# Designing a minibinder against cysteine dioxygenase

The binder covers a surface of Limnohabitans cysteine dioxygenase made of a helix near the N-terminus, an exposed strand edge and the loops around them. It is a 68-residue minibinder that lays its first strand alongside the target's strand and its helix against the target's helix. All structures and binding effects described here are computational predictions, not measurements.

Target sequence, possibly one domain of the protein: MVTSSSEALRDSIAAMSTIRSLTQRSGENVLEEVAAVLQRLARSPHWRATSWRAATPSEELLYELAVLAGAPSLYLVSDGQGVTSPPHEHGTWTVIAGVSGNEANDLYRRVSGSRVAPINRVVVGPGESMVLAVDAIHSTEVVGEGPTFHLHLYGRPLSELDGFASRVFAKHD

Starting binder: MFRRRRRRKLRIIIRFWLEEEGGGPVLRVEIEVIEDNKVTLEEEMTIELDDEFEEAVMELYSDYEERR

Each step mutates the running best, which is initially the starting binder.

## Step 1: L10Y

Problem: What does L10Y do in the binder's first strand?

Solution: It is computed to be unfavorable. Leu10 packs against target Leu61 and forms backbone hydrogen bonds with target Glu60 and Leu62. The tyrosine variant has no reliable pose, perhaps because the ring fits poorly where the strands pair.

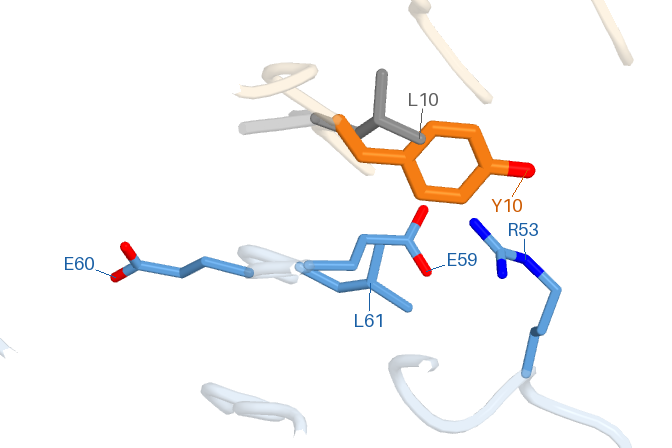
L10Y near target Arg53, Glu59, Glu60 and Leu61, with the old side chain gray, the new one orange and target residues blue. Each close-up shows one of several predicted models, with close polar atoms joined by dashes; the description keeps to bonds found in a majority of the models.

## Step 2: I14R and Y61F

Problem: How do I14R in the first strand and Y61F in the helix fare?

Solution: The pair is computed to be unfavorable, and its placement is uncertain. Ile14 sits against target Leu9, Trp52 and Leu65, while Tyr61 touches target Leu68. A charge in that nonpolar patch seems more disruptive than a lost hydroxyl, but the effects are not separated.

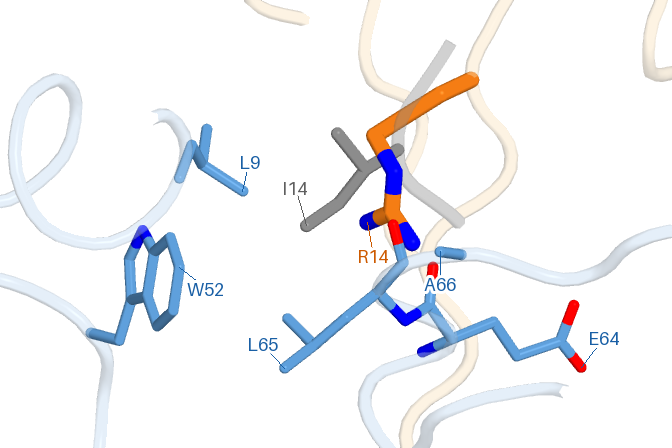
I14R, overlaid on the earlier pose, near target Leu9, Trp52 and Leu65.

## Step 3: R8L and F53V

Problem: What follows from R8L in the N-terminal loop and F53V in the helix?

Solution: The result is computed to be strongly unfavorable. Arg8 forms a salt bridge with target Glu59, and Phe53 rests on target Arg10 and Ile13. No dependable pose emerges. Leucine cannot make the bridge and valine covers less surface than phenylalanine, so either could contribute.

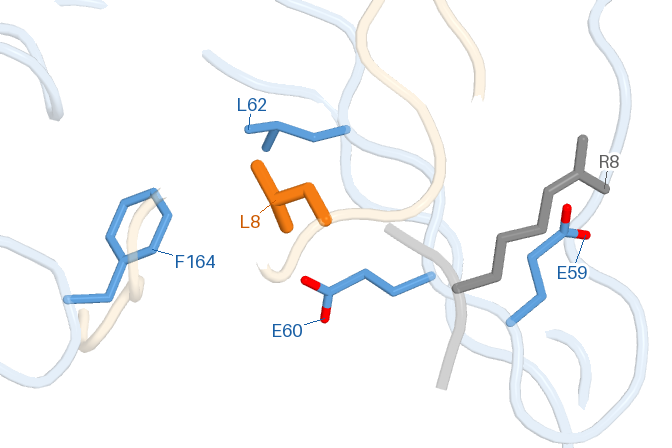
R8L, overlaid on the earlier pose, near target Glu59, Glu60 and Leu62.

## Step 4: K9G and L10R

Problem: What happens with K9G and L10R, where the loop enters the first strand?

Solution: Together they are computed to be unfavorable, with no trustworthy pose. Glycine cannot keep Lys9's salt bridge to target Glu60 and may loosen the backbone. Arginine puts a charge where Leu10 meets the nonpolar target Leu61.

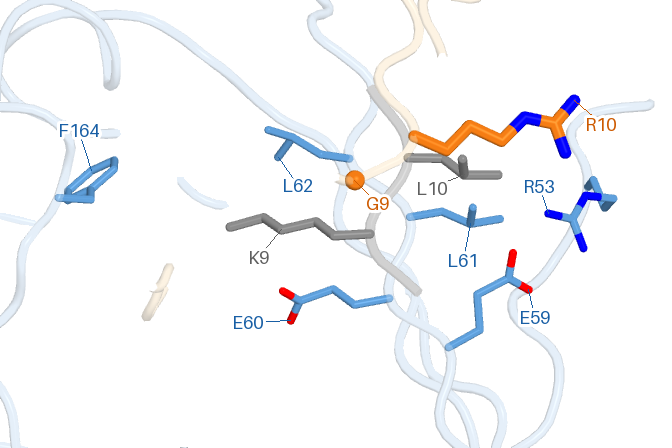
K9G and L10R near target Glu59, Glu60, Leu61 and Leu62.

## Step 5: L10M and F53Q

Problem: How does the binder respond to L10M in the strand and F53Q in the helix?

Solution: These mutations are computed to be unfavorable, and the model cannot place the binder confidently. Methionine is nonpolar but more flexible than the leucine that meets target Leu61. Glutamine replaces the ring covering target Ile13 with a polar group. Either may weaken packing.

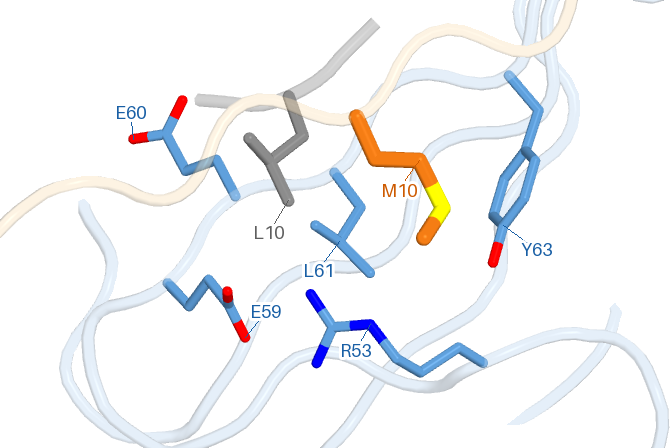
L10M near target Arg53, Leu61 and Tyr63.

## Step 6: R11Y and M45R

Problem: What is the effect of R11Y in the first strand with M45R in the third?

Solution: It is computed to be strongly unfavorable. Arg11 pairs with target Glu64, and Met45 lies against target Ser5, Ser6 and Leu9. The variant's pose is unresolved, but removing a salt bridge while bringing charge toward a leucine could explain the result.

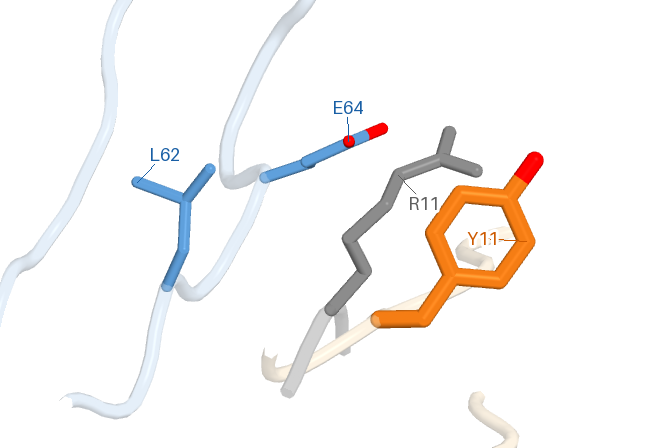
R11Y, overlaid on the earlier pose, near target Leu62 and Glu64.

## Step 7: R8K and L10Q

Problem: What comes of R8K in the loop and L10Q in the strand?

Solution: This combination is computed to be unfavorable and yields no reliable pose. Lysine preserves the positive charge near target Glu59, whereas glutamine makes the side chain facing target Leu61 polar. All four replacements of Leu10 so far appear in poorer designs, though only tyrosine is tested alone.

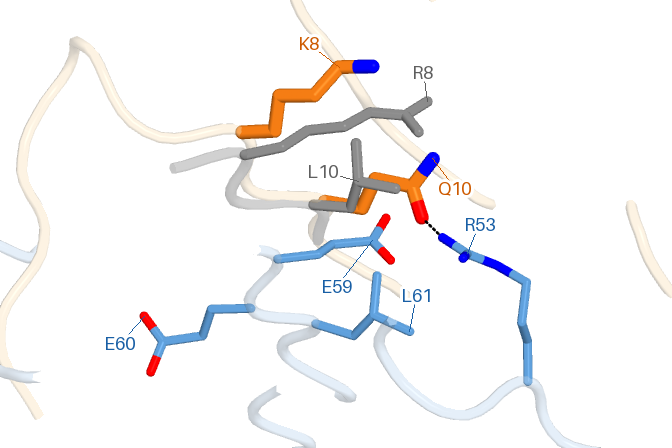
R8K and L10Q near target Arg53, Glu59, Glu60 and Leu61.

## Step 8: R11Y and E48K

Problem: How does R11Y fare alongside E48K, in the loop before the helix?

Solution: The two are computed to be unfavorable, leaving the binder's position in doubt. Tyrosine again cannot form the salt bridge to target Glu64. Glu48 hydrogen-bonds to target Arg10 through its backbone, which lysine could also do, but the added positive charge may repel that arginine.

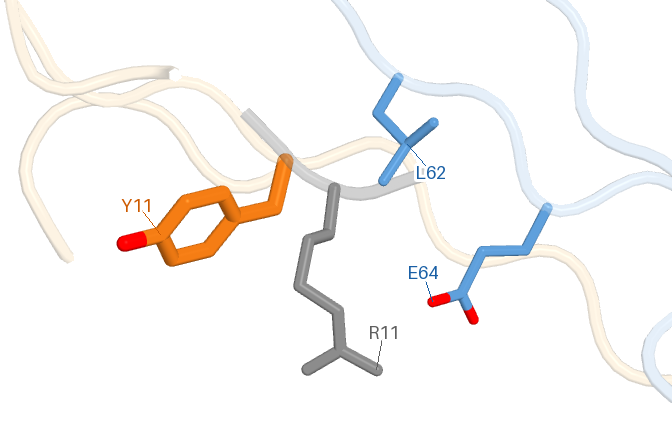
R11Y near target Leu62 and Glu64.

## Step 9: E48L and Y64M

Problem: What do E48L in the loop and Y64M in the helix change?

Solution: Their combined effect is computed to be roughly neutral. Leu48 loses the hydrogen bond and only brushes target Arg10. Tyr64 grazes target Ala69, whereas Met64 packs against target Leu68, a contact that binder Tyr61 gives up. Binder Asp63 also reaches target Arg20. Gains and losses seem to cancel, and the starting binder remains the running best.

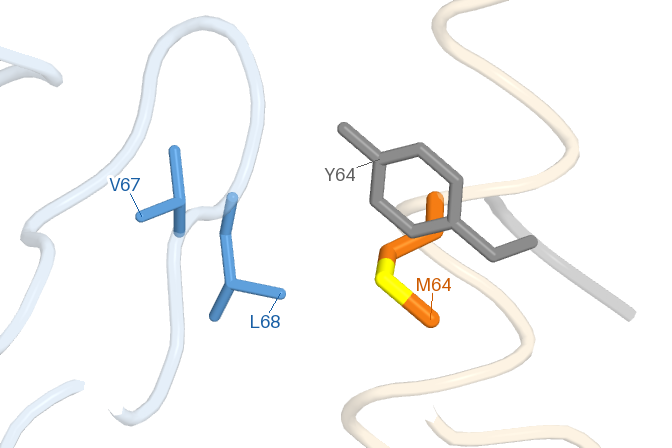
Y64M near target Val67 and Leu68, with the old binder overlaid on the new pose.

## Step 10: R8F and F16W

Problem: What results from R8F in the loop and F16W in the first strand?

Solution: The pair is computed to be favorable and becomes the running best. Phe16 only skims target Ile13 and Leu65. The larger Trp16 packs against Ile13 and hydrogen-bonds to the Leu65 backbone, something phenylalanine's ring cannot do. Phe8 gives up Arg8's salt bridge and its closeness to the like-charged target Arg53, and makes no lasting contact.

As the pose shifts, binder Ile14 gains backbone pairing with target Glu64, while binder Arg7 and Leu10 lose their bonds to target Glu60. Tryptophan is a plausible source of the gain, but neither mutation is tested alone.

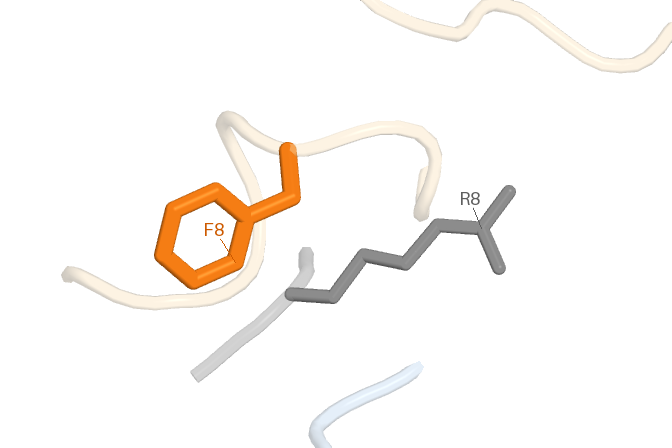
R8F, with the old binder overlaid on the new pose and no target residue near enough to draw.

## Step 11: I14R and A56V

Problem: How does the new running best take I14R in the strand with A56V in the helix?

Solution: The outcome is computed to be strongly unfavorable, without a credible pose. Ile14 packs against target Leu9 and Trp52, while Ala56 lightly touches target Ile13, Ala14 and Ser17. Both designs carrying Arg14 fare poorly, suggesting that this patch resists charge, though valine's weak helix preference may contribute here.

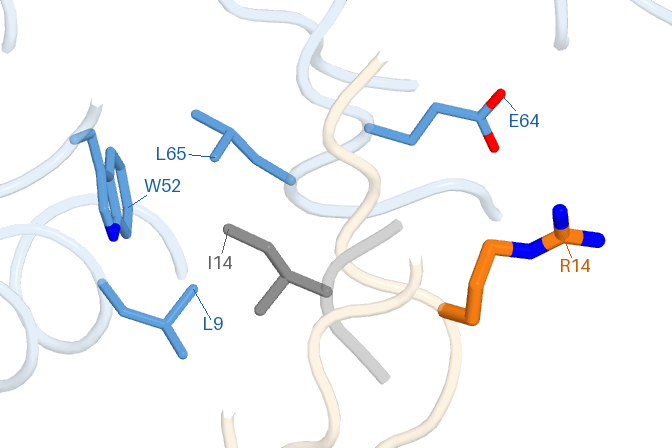
I14R, overlaid on the earlier pose, near target Leu9, Trp52 and Leu65.

## Step 12: S62A

Problem: What does S62A do in the helix?

Solution: It is computed to be unfavorable. Neither serine nor alanine keeps a stable contact with the target, so the contacts do not explain this result.

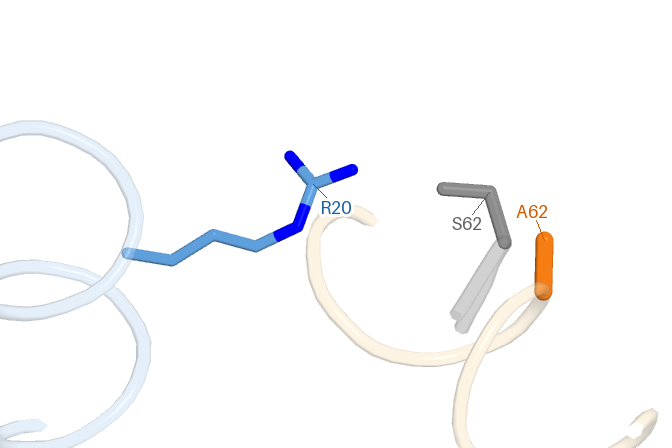
S62A near target Arg20.

## Step 13: R11V and L60P

Problem: What follows from R11V in the strand and L60P in the helix?

Solution: Together they are computed to be strongly unfavorable. Val11 packs against target Leu62 and Glu64 but loses the salt bridge. Leu60 touches target Ile13, Met16, Ser17, Arg20 and Leu68, whereas Pro60 retains only Ser17 and probably distorts the helix. The pose shifts, and binder Asp63 loses its salt bridge to target Arg20. New packing by binder residues 8 to 10 does not compensate.

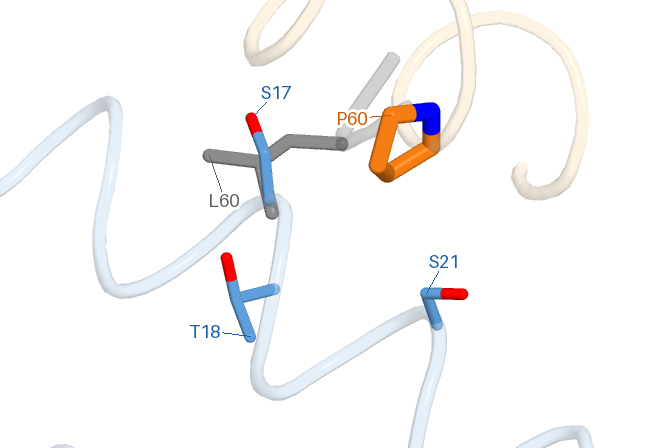
L60P near target Ser17, Thr18 and Ser21, with the old binder overlaid on the new pose.

## Step 14: I14L

Problem: How does I14L fare in the first strand?

Solution: It is computed to make little difference and is not carried forward. Leucine keeps the contact with target Leu9 and the backbone pairing with target Glu64, while trading target Trp52 for Leu65. Binder Trp16 gains a contact with target Ala66. The patch appears to accept either nonpolar shape.

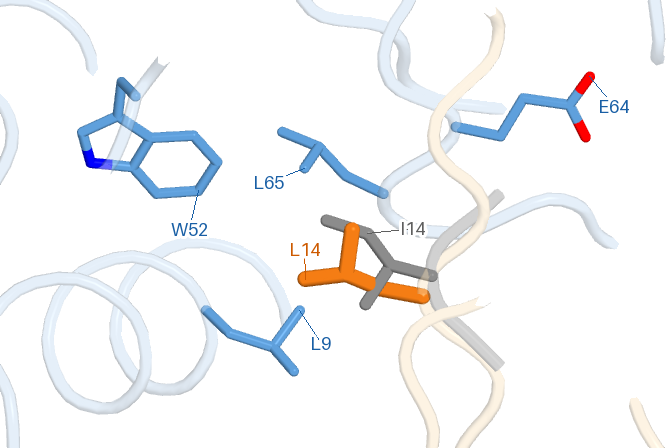
I14L near target Leu9, Trp52, Glu64 and Leu65.

## Step 15: A56Q

Problem: What is the effect of A56Q in the helix?

Solution: This mutation is computed to be favorable and joins the running best. Alanine hardly reaches the target helix, whereas glutamine packs against target Ala14 and Ser17. Its longer, helix-compatible side chain probably fills a gap between the helices.

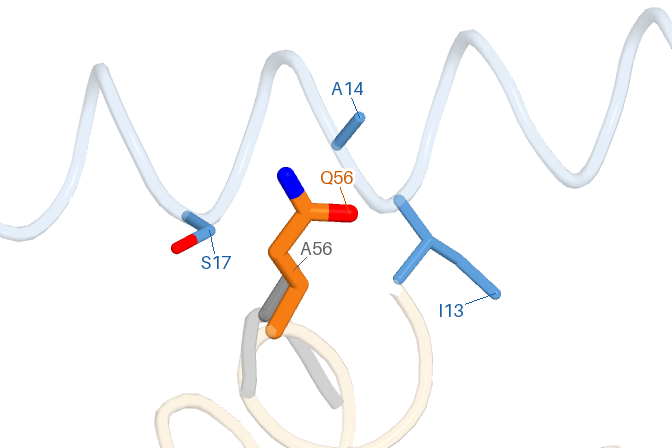
A56Q near target Ile13, Ala14 and Ser17.

## Step 16: I12V and E59Q

Problem: What happens with I12V in the strand and E59Q in the helix?

Solution: The combination is computed to be favorable, and both mutations are kept. Val12 retains backbone pairing with target Leu62 and Glu64 and packing against Tyr63, but lets go of Leu61, which binder Lys9 picks up as the pose shifts. Glu59 hydrogen-bonds to target Ser17 and, through backbone, to Arg20, whereas Gln59 bonds to Ser17 and Ser21.

Some packing disappears, including that of binder Ile47 against target Leu9. An amide may suit the two serines, but the gain cannot be assigned to either mutation.

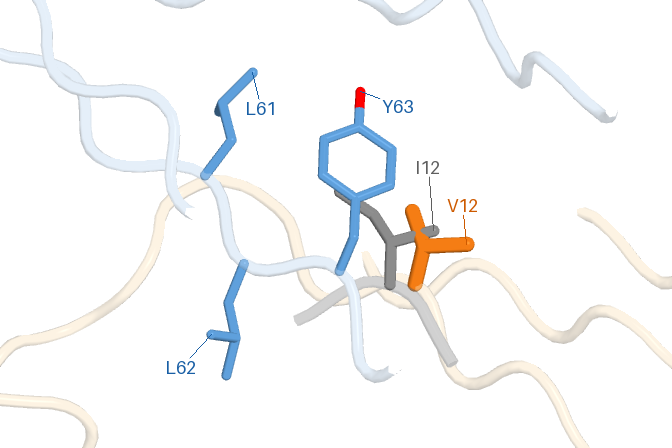
I12V near target Leu61, Leu62 and Tyr63.

## Step 17: F2Y and M45F

Problem: What do F2Y near the N-terminus and M45F in the third strand do?

Solution: They are computed to be unfavorable. Phe2 has no persistent contact, while Tyr2 reaches target Ser85, Pro86, His88 and Val168. Met45 packs against target Ser6, which Phe45 only grazes. In the shifted pose, binder Met1 gains contacts and Lys9 loses target Leu61. New contacts from a flexible tail may not repay looser packing at the main site.

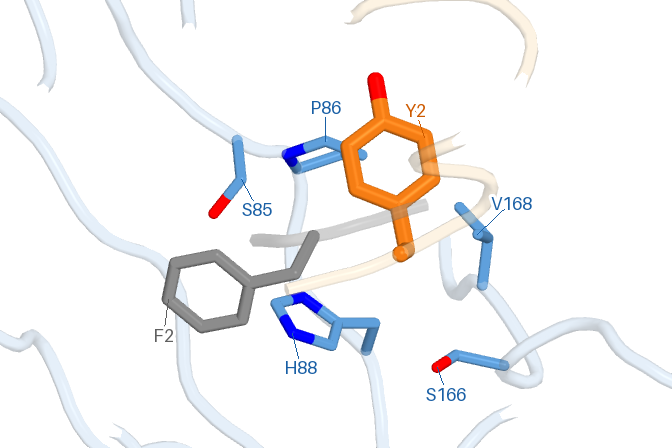
F2Y near target Ser85, Pro86, His88 and Val168, with the old binder overlaid on the new pose.

## The best design

The design from step 16 is the overall best, carrying R8F, I12V, F16W, A56Q and E59Q. It is computed to be far more favorable than the starting binder, with a confidently predicted interface.

Its sequence: MFRRRRRFKLRVIIRWWLEEEGGGPVLRVEIEVIEDNKVTLEEEMTIELDDEFEEQVMQLYSDYEERR

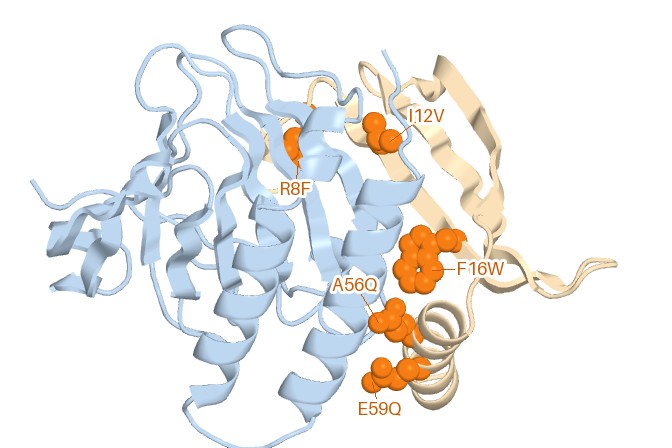
The final complex, with the target pale blue, the binder pale orange and side chains that differ from the start as orange spheres.

## What this target wants from a binder

The predictions favor a binder strand that pairs with the backbone of target Glu60, Leu62 and Glu64. Along it, they favor leucine at binder position 10 against target Leu61, arginine at 11 for target Glu64, valine at 12 against target Tyr63, and isoleucine or leucine at 14 against target Leu9. In the best model, binder Trp16 covers target Leu9, Ile13, Ala66 and Leu68 and hydrogen-bonds to the Leu65 backbone.

Against the target helix, the favored design keeps binder Met45, Phe53 and Leu60 for packing. Binder Gln56 reaches target Ala14 and Ser17, and Gln59 bonds to target Ser17 and Ser21. Binder Asp50 and Asp63 balance the charges of target Arg10 and Arg20.

The predictions argue against tyrosine at binder position 10 and alanine at 62. With less certainty, because the mutations come in pairs, they also discourage other replacements of Leu10, arginine at 14 or 45, loss of Arg11 or Phe53, and proline in the contacting helix.